Swaps in a minibinder against the ribonuclease P protein component

The target is the ribonuclease P protein component from Flavobacteriaceae.

Target sequence: MKYSLKNEEKLKSKILIGELFEKGKSLSKFPLRLVYLKSEHSSNYPIKVAFSAPKRRFKKAVDRNRIKRLMREAYRKNKHILYSNIEEKHIIMFTYLDENELKYVEIEEKLILLLKRLSDKIKSCQHEES

Starting binder sequence: GEEERRAAEFAYMMMLVAKLIRAMNAGDKETFEKYAEIIALILDFFPDEDDPDVKFTQALYDEVLANQ

Modelled complex:
């Protein structure tokens, strides 16, 4: 199961999601936004992730579900970029902020860029001497 | 368990609404807009209208916005 995404890797807590929106930092690569926050969540996995397609961008539920599924698949295949050398647990959310649905390849490319940028930011913080 | 988690999540949502109401009563527009946005994002992320806690929170949120 090289590319699995386990239930414990999924962010579902209203409390944690509220904290992510209140305190989180963001990175953007249009049309994707990635919000992240250091969090001592209860999972043994380093990351809990959620995916959002806001109703104001996609009116039909079938369209929102398809966009979320594409982002989730791209993350599932590429999450190893974050899991390398991460020492502290985080919660993250990807949001799709355009009415036009890109093809999977384009979504994956943009998501990989965001994962690499986040990985670099986390490494930078972890290398600070105390 | 699950019942305790649901109760804690509902209490959290009610705390956010309480902060929204306090900001409204104090005339603190910046704090009001902050918590209104956070509550709106949570409600958009959890749109299951069959969840009574979310349904109640949505109704209360709408009432508060109507009184601003």
């Amino acid at each position: 199961m090289k590319y699995s995404l386990k239930n414990e890797e999924k962010l579902k807590s209203k409390i944690l999601i509220g904290e992510l929106f209140e305190k989180g930092k963001s990175l953007s690569k249009f049309p994707l936004r990635l919000v992240y926050l250091k969090s001592e969540h209860s999972s043994n996995y380093p990351i809990k992730v959620a995916f959002s397609a806001p109703k104001r961008r996609f009116k039909k539920a079938v369209d929102r579900n398809r966009i979320k599924r594409l982002m989730r698949e791209a993350y599932r295949k590429n999450k190893h970029i974050l899991y390398s050398n991460i020492e502290e647990k985080h919660i993250i959310m990807f949001t799709y902020l355009d009415e036009n649905e890109l093809k999977y390849v384009e979504i994956e490319e943009k998501l990989i860029l965001l994962l690499k940028r986040l990985s670099d930011k986390i490494k930078s913080c972890q290398h600070e001497e105390s | 368990g699950e019942e305790e988690r649901r109760a804690a999540e509902f209490a959290y949502m009610m705390m956010l609404v309480a902060k929204l109401i306090r900001a409204m009563n104090a005339g603190d527009k910046e704090t009001f807009e902050k918590y209104a946005e956070i509550i709106a994002l949570i409600l958009d992320f959890f749109p299951d209208e069959d969840d009574p806690d979310v349904k109640f929170t949505q109704a209360l949120y709408d009432e508060v916005l109507a009184n601003q």

All structures here are modelled, and every effect on binding is a computed judgment of the interface, not a measurement.

Trial 1, E9Y vs. the starting design, which is the initial template: predicted to be much weaker. E9, in binder helix 1, lies against target K14 and I15, forming a salt bridge with K14 and a hydrogen bond to its backbone. The variant cannot be placed reliably, plausibly because tyrosine lacks the charge that anchors this lysine.

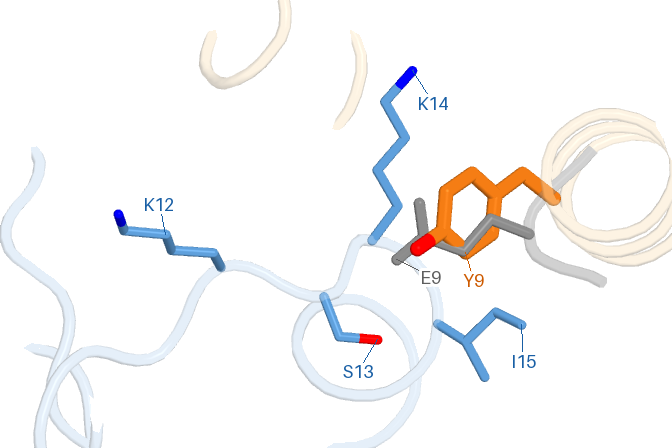
E9Y near target K14 and I15, with the old side chain gray, the new one orange and target residues blue. Dashes in these pictures mark polar contacts in a single prediction; the text counts only contacts that most of the models share.

Trial 2 combines I42D and F45L, and predicted engagement of the target wanes sharply. In the template's helix 2, I42 rests on target G18, while F45 reaches I17 and the strand residues A50, S52 and M93. The variant's placement is uncertain. Either a charge on a nonpolar surface or the missing ring could be responsible.

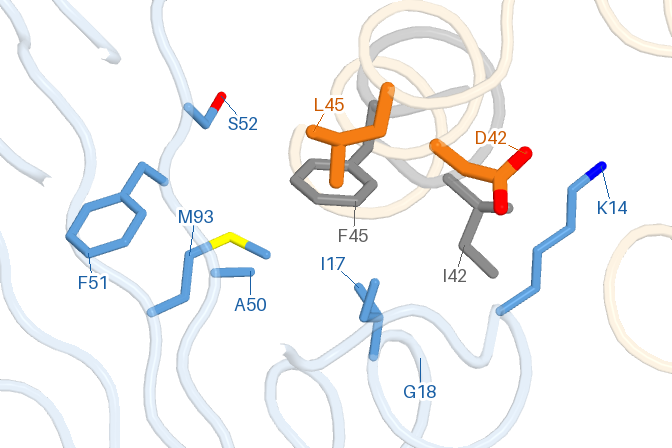
I42D and F45L with target I17, G18, A50, S52 and M93.

In trial 3, the model says D44E leaves the interface about as strong as before. D44, in binder helix 2, only grazes target loop residues P54 and K55. The longer glutamate settles against P54 and hydrogen-bonds to the K55 backbone, but binder D51 loses its salt bridge with target K14. Gain and loss may cancel, and the swap is not kept.

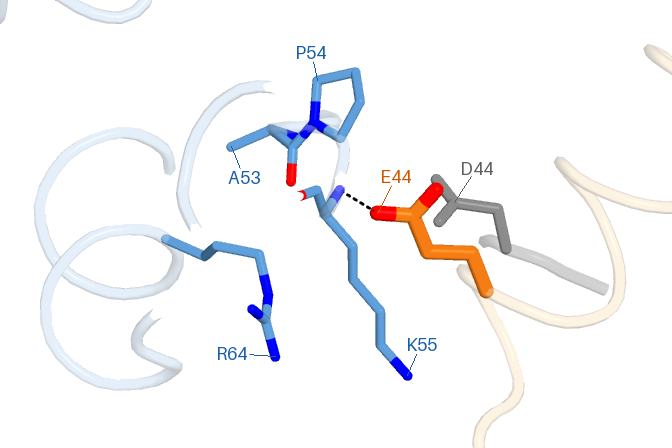
D44E beside target P54 and K55.

Trial 4, I38N vs. the template: weaker in the prediction. I38, in binder helix 2, leans on target E22, and with asparagine no dependable pose emerges. Glutamate has a nonpolar stem, which isoleucine probably covers better than a small amide does.

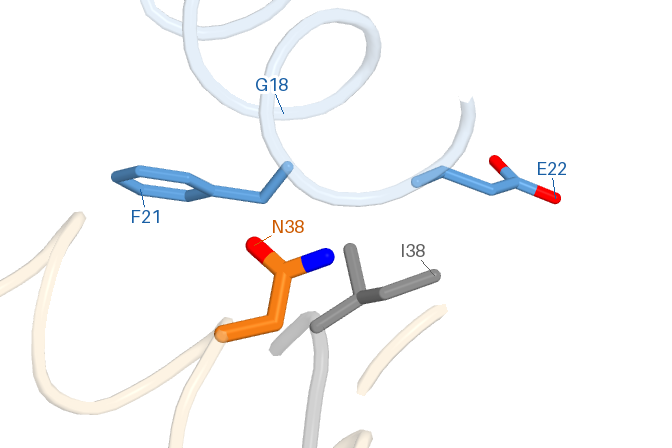
I38N with target G18, F21 and E22.

In trial 5, with D44M and F46L, modelled engagement falls steeply. Binder D44 has only a light contact with target P54 and K55, whereas F46, also in helix 2, lies against K12, K14 and I17. The variant has no trustworthy pose. Losing the ring is a plausible cause, though the swaps are not separated.

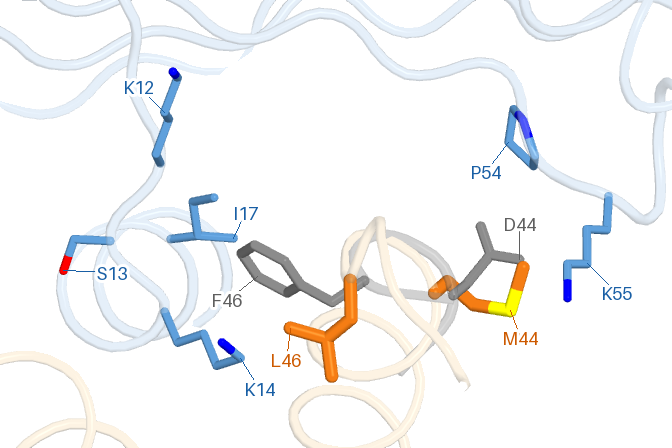
D44M and F46L laid onto the earlier design's pose, near target K12, K14, I17, P54 and K55.

In trial 6, the model says E9R greatly weakens the interface. Arginine puts a positive charge where the binder's glutamate pairs with target K14, and the binding position becomes uncertain. With both a neutral ring and a cation faring badly, the acid itself seems to matter.

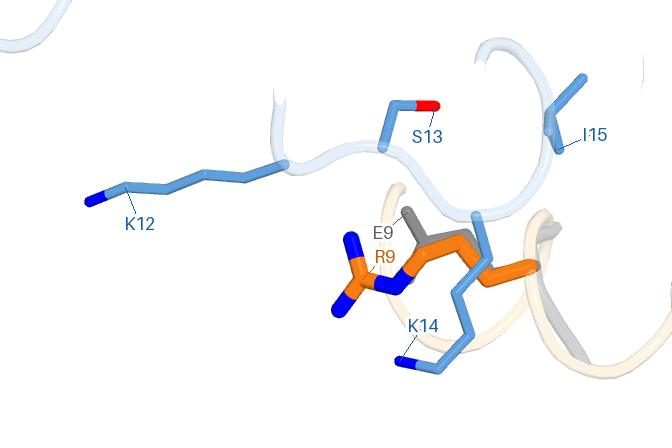
E9R laid onto the earlier design's pose, near target K14 and I15.

Trial 7, A8I with I38H vs. the template: computed to be much weaker. A8, in binder helix 1, just brushes target I15, and I38 contacts E22. The model cannot settle on a pose. Histidine at 38 is suspect given the asparagine result, but A8I may contribute.

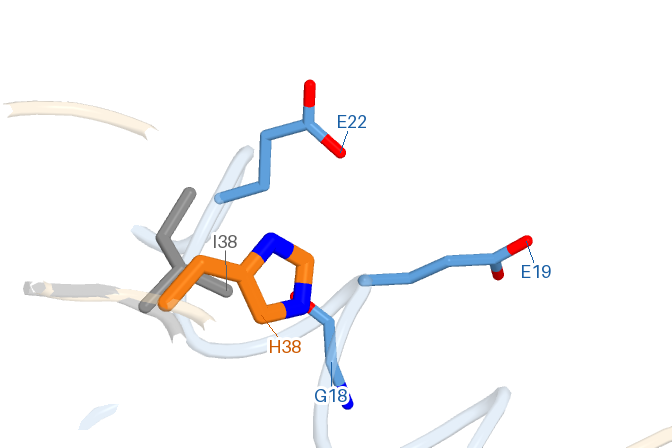
I38H laid onto the earlier design's pose, near target G18, E19 and E22.

In trial 8, predicted engagement by the A8E variant persists essentially unchanged. Glutamate skims target I15 just as alanine does, suggesting that binder position 8 sits at the rim, where a charge can stay in water. The template keeps alanine.

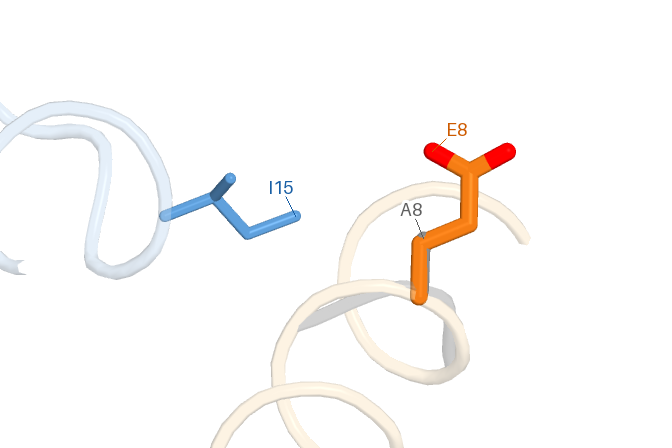
A8E beside target I15.

In trial 9, the model says I38T weakens the interface. Where isoleucine sits firmly on target E22, threonine only grazes G18 and E22, and binder Y35 loses its hydrogen bond to E22. Threonine is branched like isoleucine but smaller and more polar, so branching alone appears insufficient.

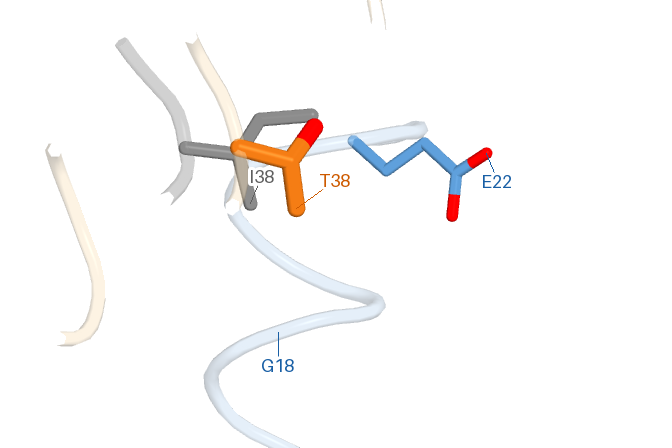
I38T with target G18 and E22.

Trial 10, A8L vs. the template: equivalent in the prediction. Leucine stays as marginal to target I15 as alanine, so the added nonpolar surface apparently finds little to cover. The swap is not kept.

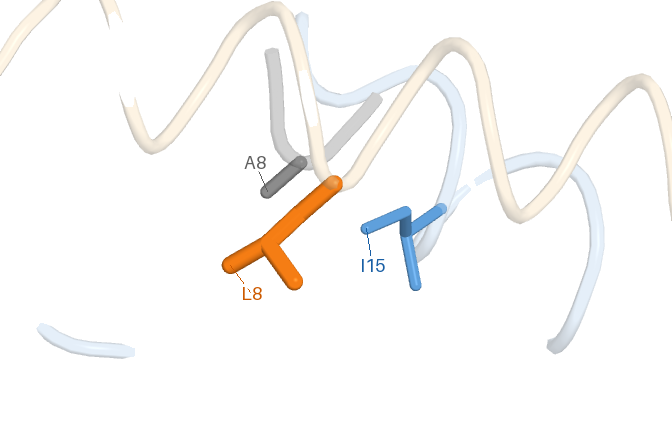
A8L beside target I15.

In trial 11, computed engagement by the Y12W variant wanes. Y12, in binder helix 1, lies over target I15 and G18, and tryptophan leaves the pose in doubt. Glycine's lack of a side chain lets a ring come close to the target helix, and the larger indole may not fit that space.

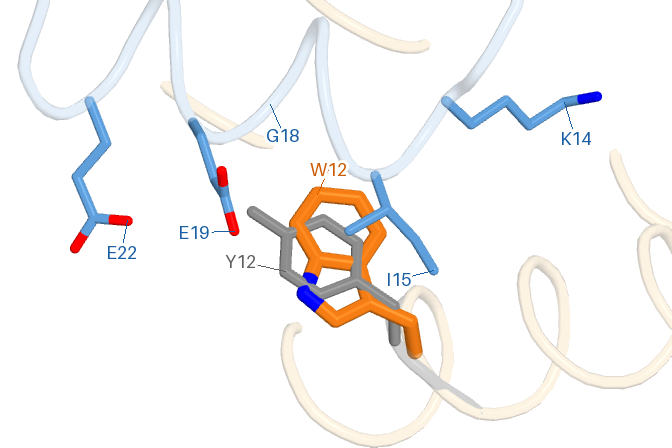
Y12W with target K14, I15, G18, E19 and E22.

In trial 12, the model says L41A with F45K weakens the interface. At position 41 in binder helix 2, alanine retains leucine's contact with target F21. Lysine at 45 still reaches target I17 and A50 but loses S52 and M93, while binder I42 gains contact with I17. Poorer filling of the F45 site is a likely cost, although neither swap is isolated.

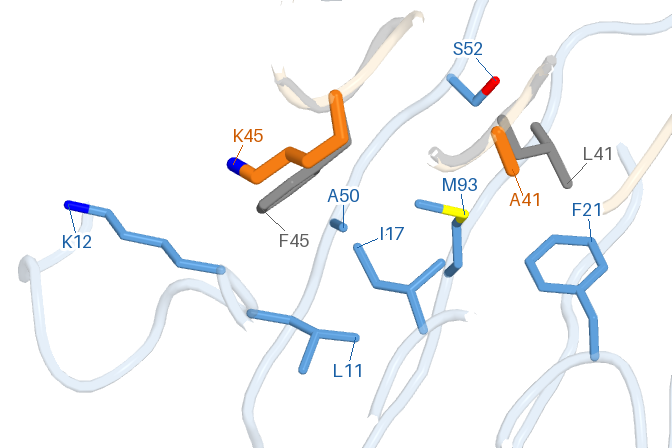
L41A and F45K, with the old binder laid onto the new pose, near target I17, F21, A50, S52 and M93.

Trial 13, L41Q vs. the template: predicted to be stronger. Glutamine rests on target F21 as leucine does, and binder D44 gains a hydrogen bond to the target K55 backbone. Position 41 evidently can touch the ring without a fully nonpolar side chain. The benefit may come from a small adjustment of helix 2, but the contacts do not establish that. L41Q enters the template.

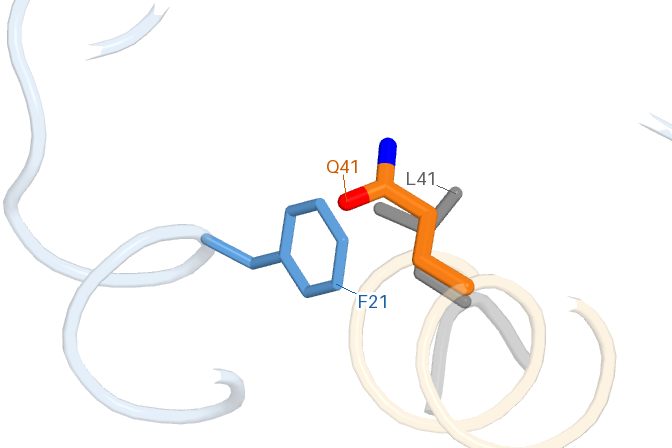
L41Q beside target F21.

In trial 14, with Y35F and F46I, predicted engagement drops sharply. Without its hydroxyl, residue 35 in binder helix 2 cannot hydrogen-bond to target E22 and hardly reaches it. Isoleucine at 46 keeps target K14 but loses I17. Binder I42 gives up its contact with F21, present in the current template, and gains one with K14, while the bond from binder D44 to K55 disappears. Both swaps remove contacts, so the cost cannot be assigned to either.

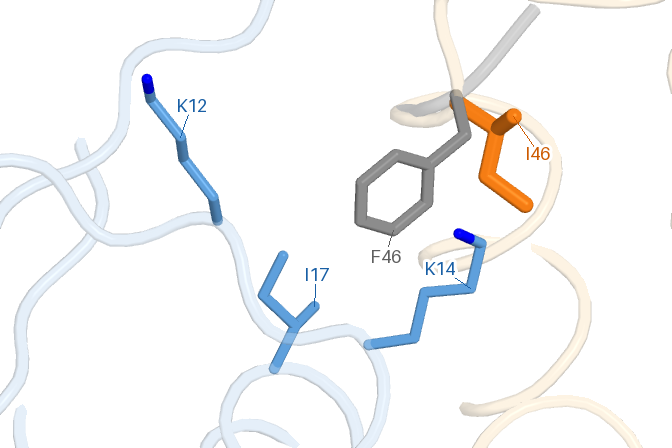
F46I with target K12, K14 and I17.

In trial 15, the model says F45R greatly weakens the interface. In this template, binder F45 contacts target I17, A50 and M93, but arginine retains only I17. The binder shifts, parting its I42 from target F21 and its D44 from the K55 backbone. This lone swap suggests that a flexible, charged chain cannot replace the ring on this largely nonpolar patch, consistent with the lysine variant.

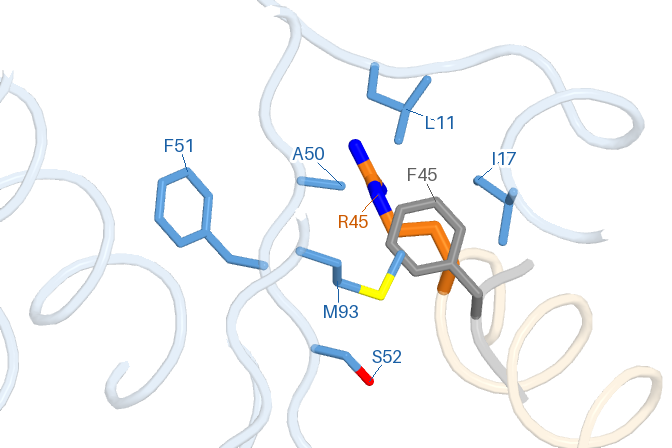
F45R with target I17, A50, S52 and M93.

Trial 16, I42V with L65M vs. the template: stronger in the model. Binder I42 touches target G18 and F21, and the shorter valine keeps only F21. Position 65, in binder helix 3, makes no lasting target contact as leucine or methionine. The contacts do not explain the gain, and neither swap can take the credit alone. Both join the template.

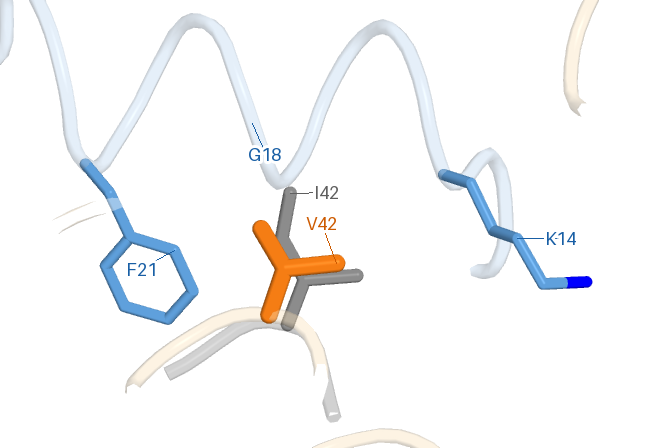
I42V with target K14, G18 and F21.

In trial 17, predicted engagement by the P47A variant intensifies greatly. P47, at the end of binder helix 2, has no persistent target contact, and alanine only brushes target K55. The larger changes are elsewhere: binder D48, in the following loop, forms a salt bridge with target R64, and binder Y12 gains contact with K14. Removing proline's backbone constraint may let the helix end and loop sit more favorably. P47A is carried forward.

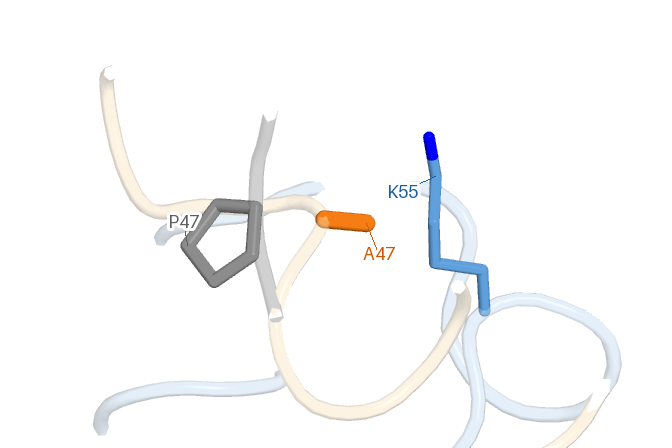
P47A beside target K55.

In trial 18, the model says I38Y with A47D greatly weakens the interface. Tyrosine at 38 adds target F21 to isoleucine's contact with E22, and aspartate at 47 turns a glancing touch on target K55 into close contact and a salt bridge. These added contacts do not account for the decline. Crowding by the ring or an unfavorable aspartate at the helix end is possible, and neither swap is kept.

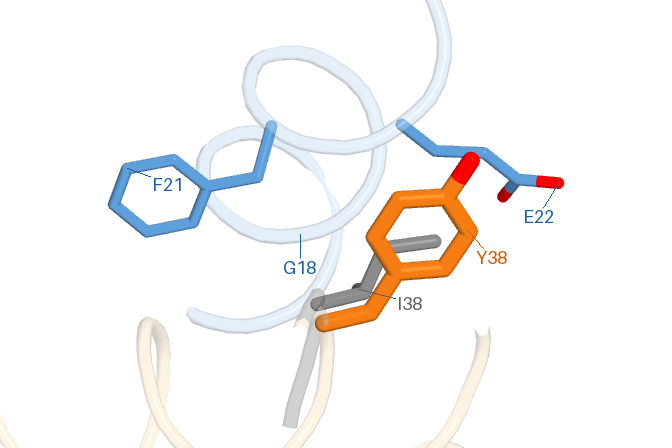
I38Y with target G18, F21 and E22.

The best design overall is the template from trial 17, carrying L41Q, I42V, P47A and L65M. Its interface is modelled with confidence, and it is predicted to bind far better than the start.

Final binder sequence: GEEERRAAEFAYMMMLVAKLIRAMNAGDKETFEKYAEIIAQVLDFFADEDDPDVKFTQALYDEVMANQ

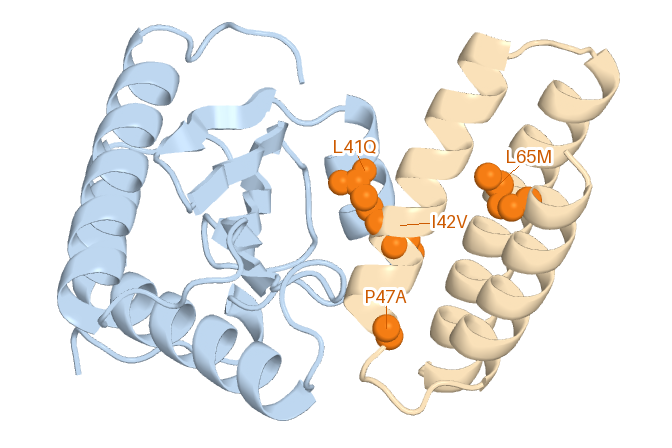
The whole final complex, with the target pale blue, the binder pale orange and the side chains that differ from the start as orange spheres.

The predictions favor a binder that surrounds target K14 with both charge and nonpolar surface. Binder E9 and D51 supply the salt bridges, while Y12, M13, F46 and V54 lie against the lysine. Position 9 appears to need its acid, and position 12 does better with tyrosine than tryptophan. Phenylalanine is favored at binder 45, covering target I17, A50, S52 and M93, and probably at 46, although that position was only changed alongside others.

Along the target helix, the predictions favor isoleucine at binder 38 against E22, which also takes a hydrogen bond from binder Y35 and a salt bridge from K34. Binder Q41 and V42 meet target F21. Farther along, alanine is preferred to proline at binder 47, with D44 bonding to the target K55 backbone and D48 pairing with R64. Binder position 8 tolerates both glutamate and leucine.

The predictions argue against removing the acid at binder 9, placing a positive charge at 45, or putting small polar residues at 38. Extra contacts alone are no assurance of stronger predicted binding, even when they include a salt bridge.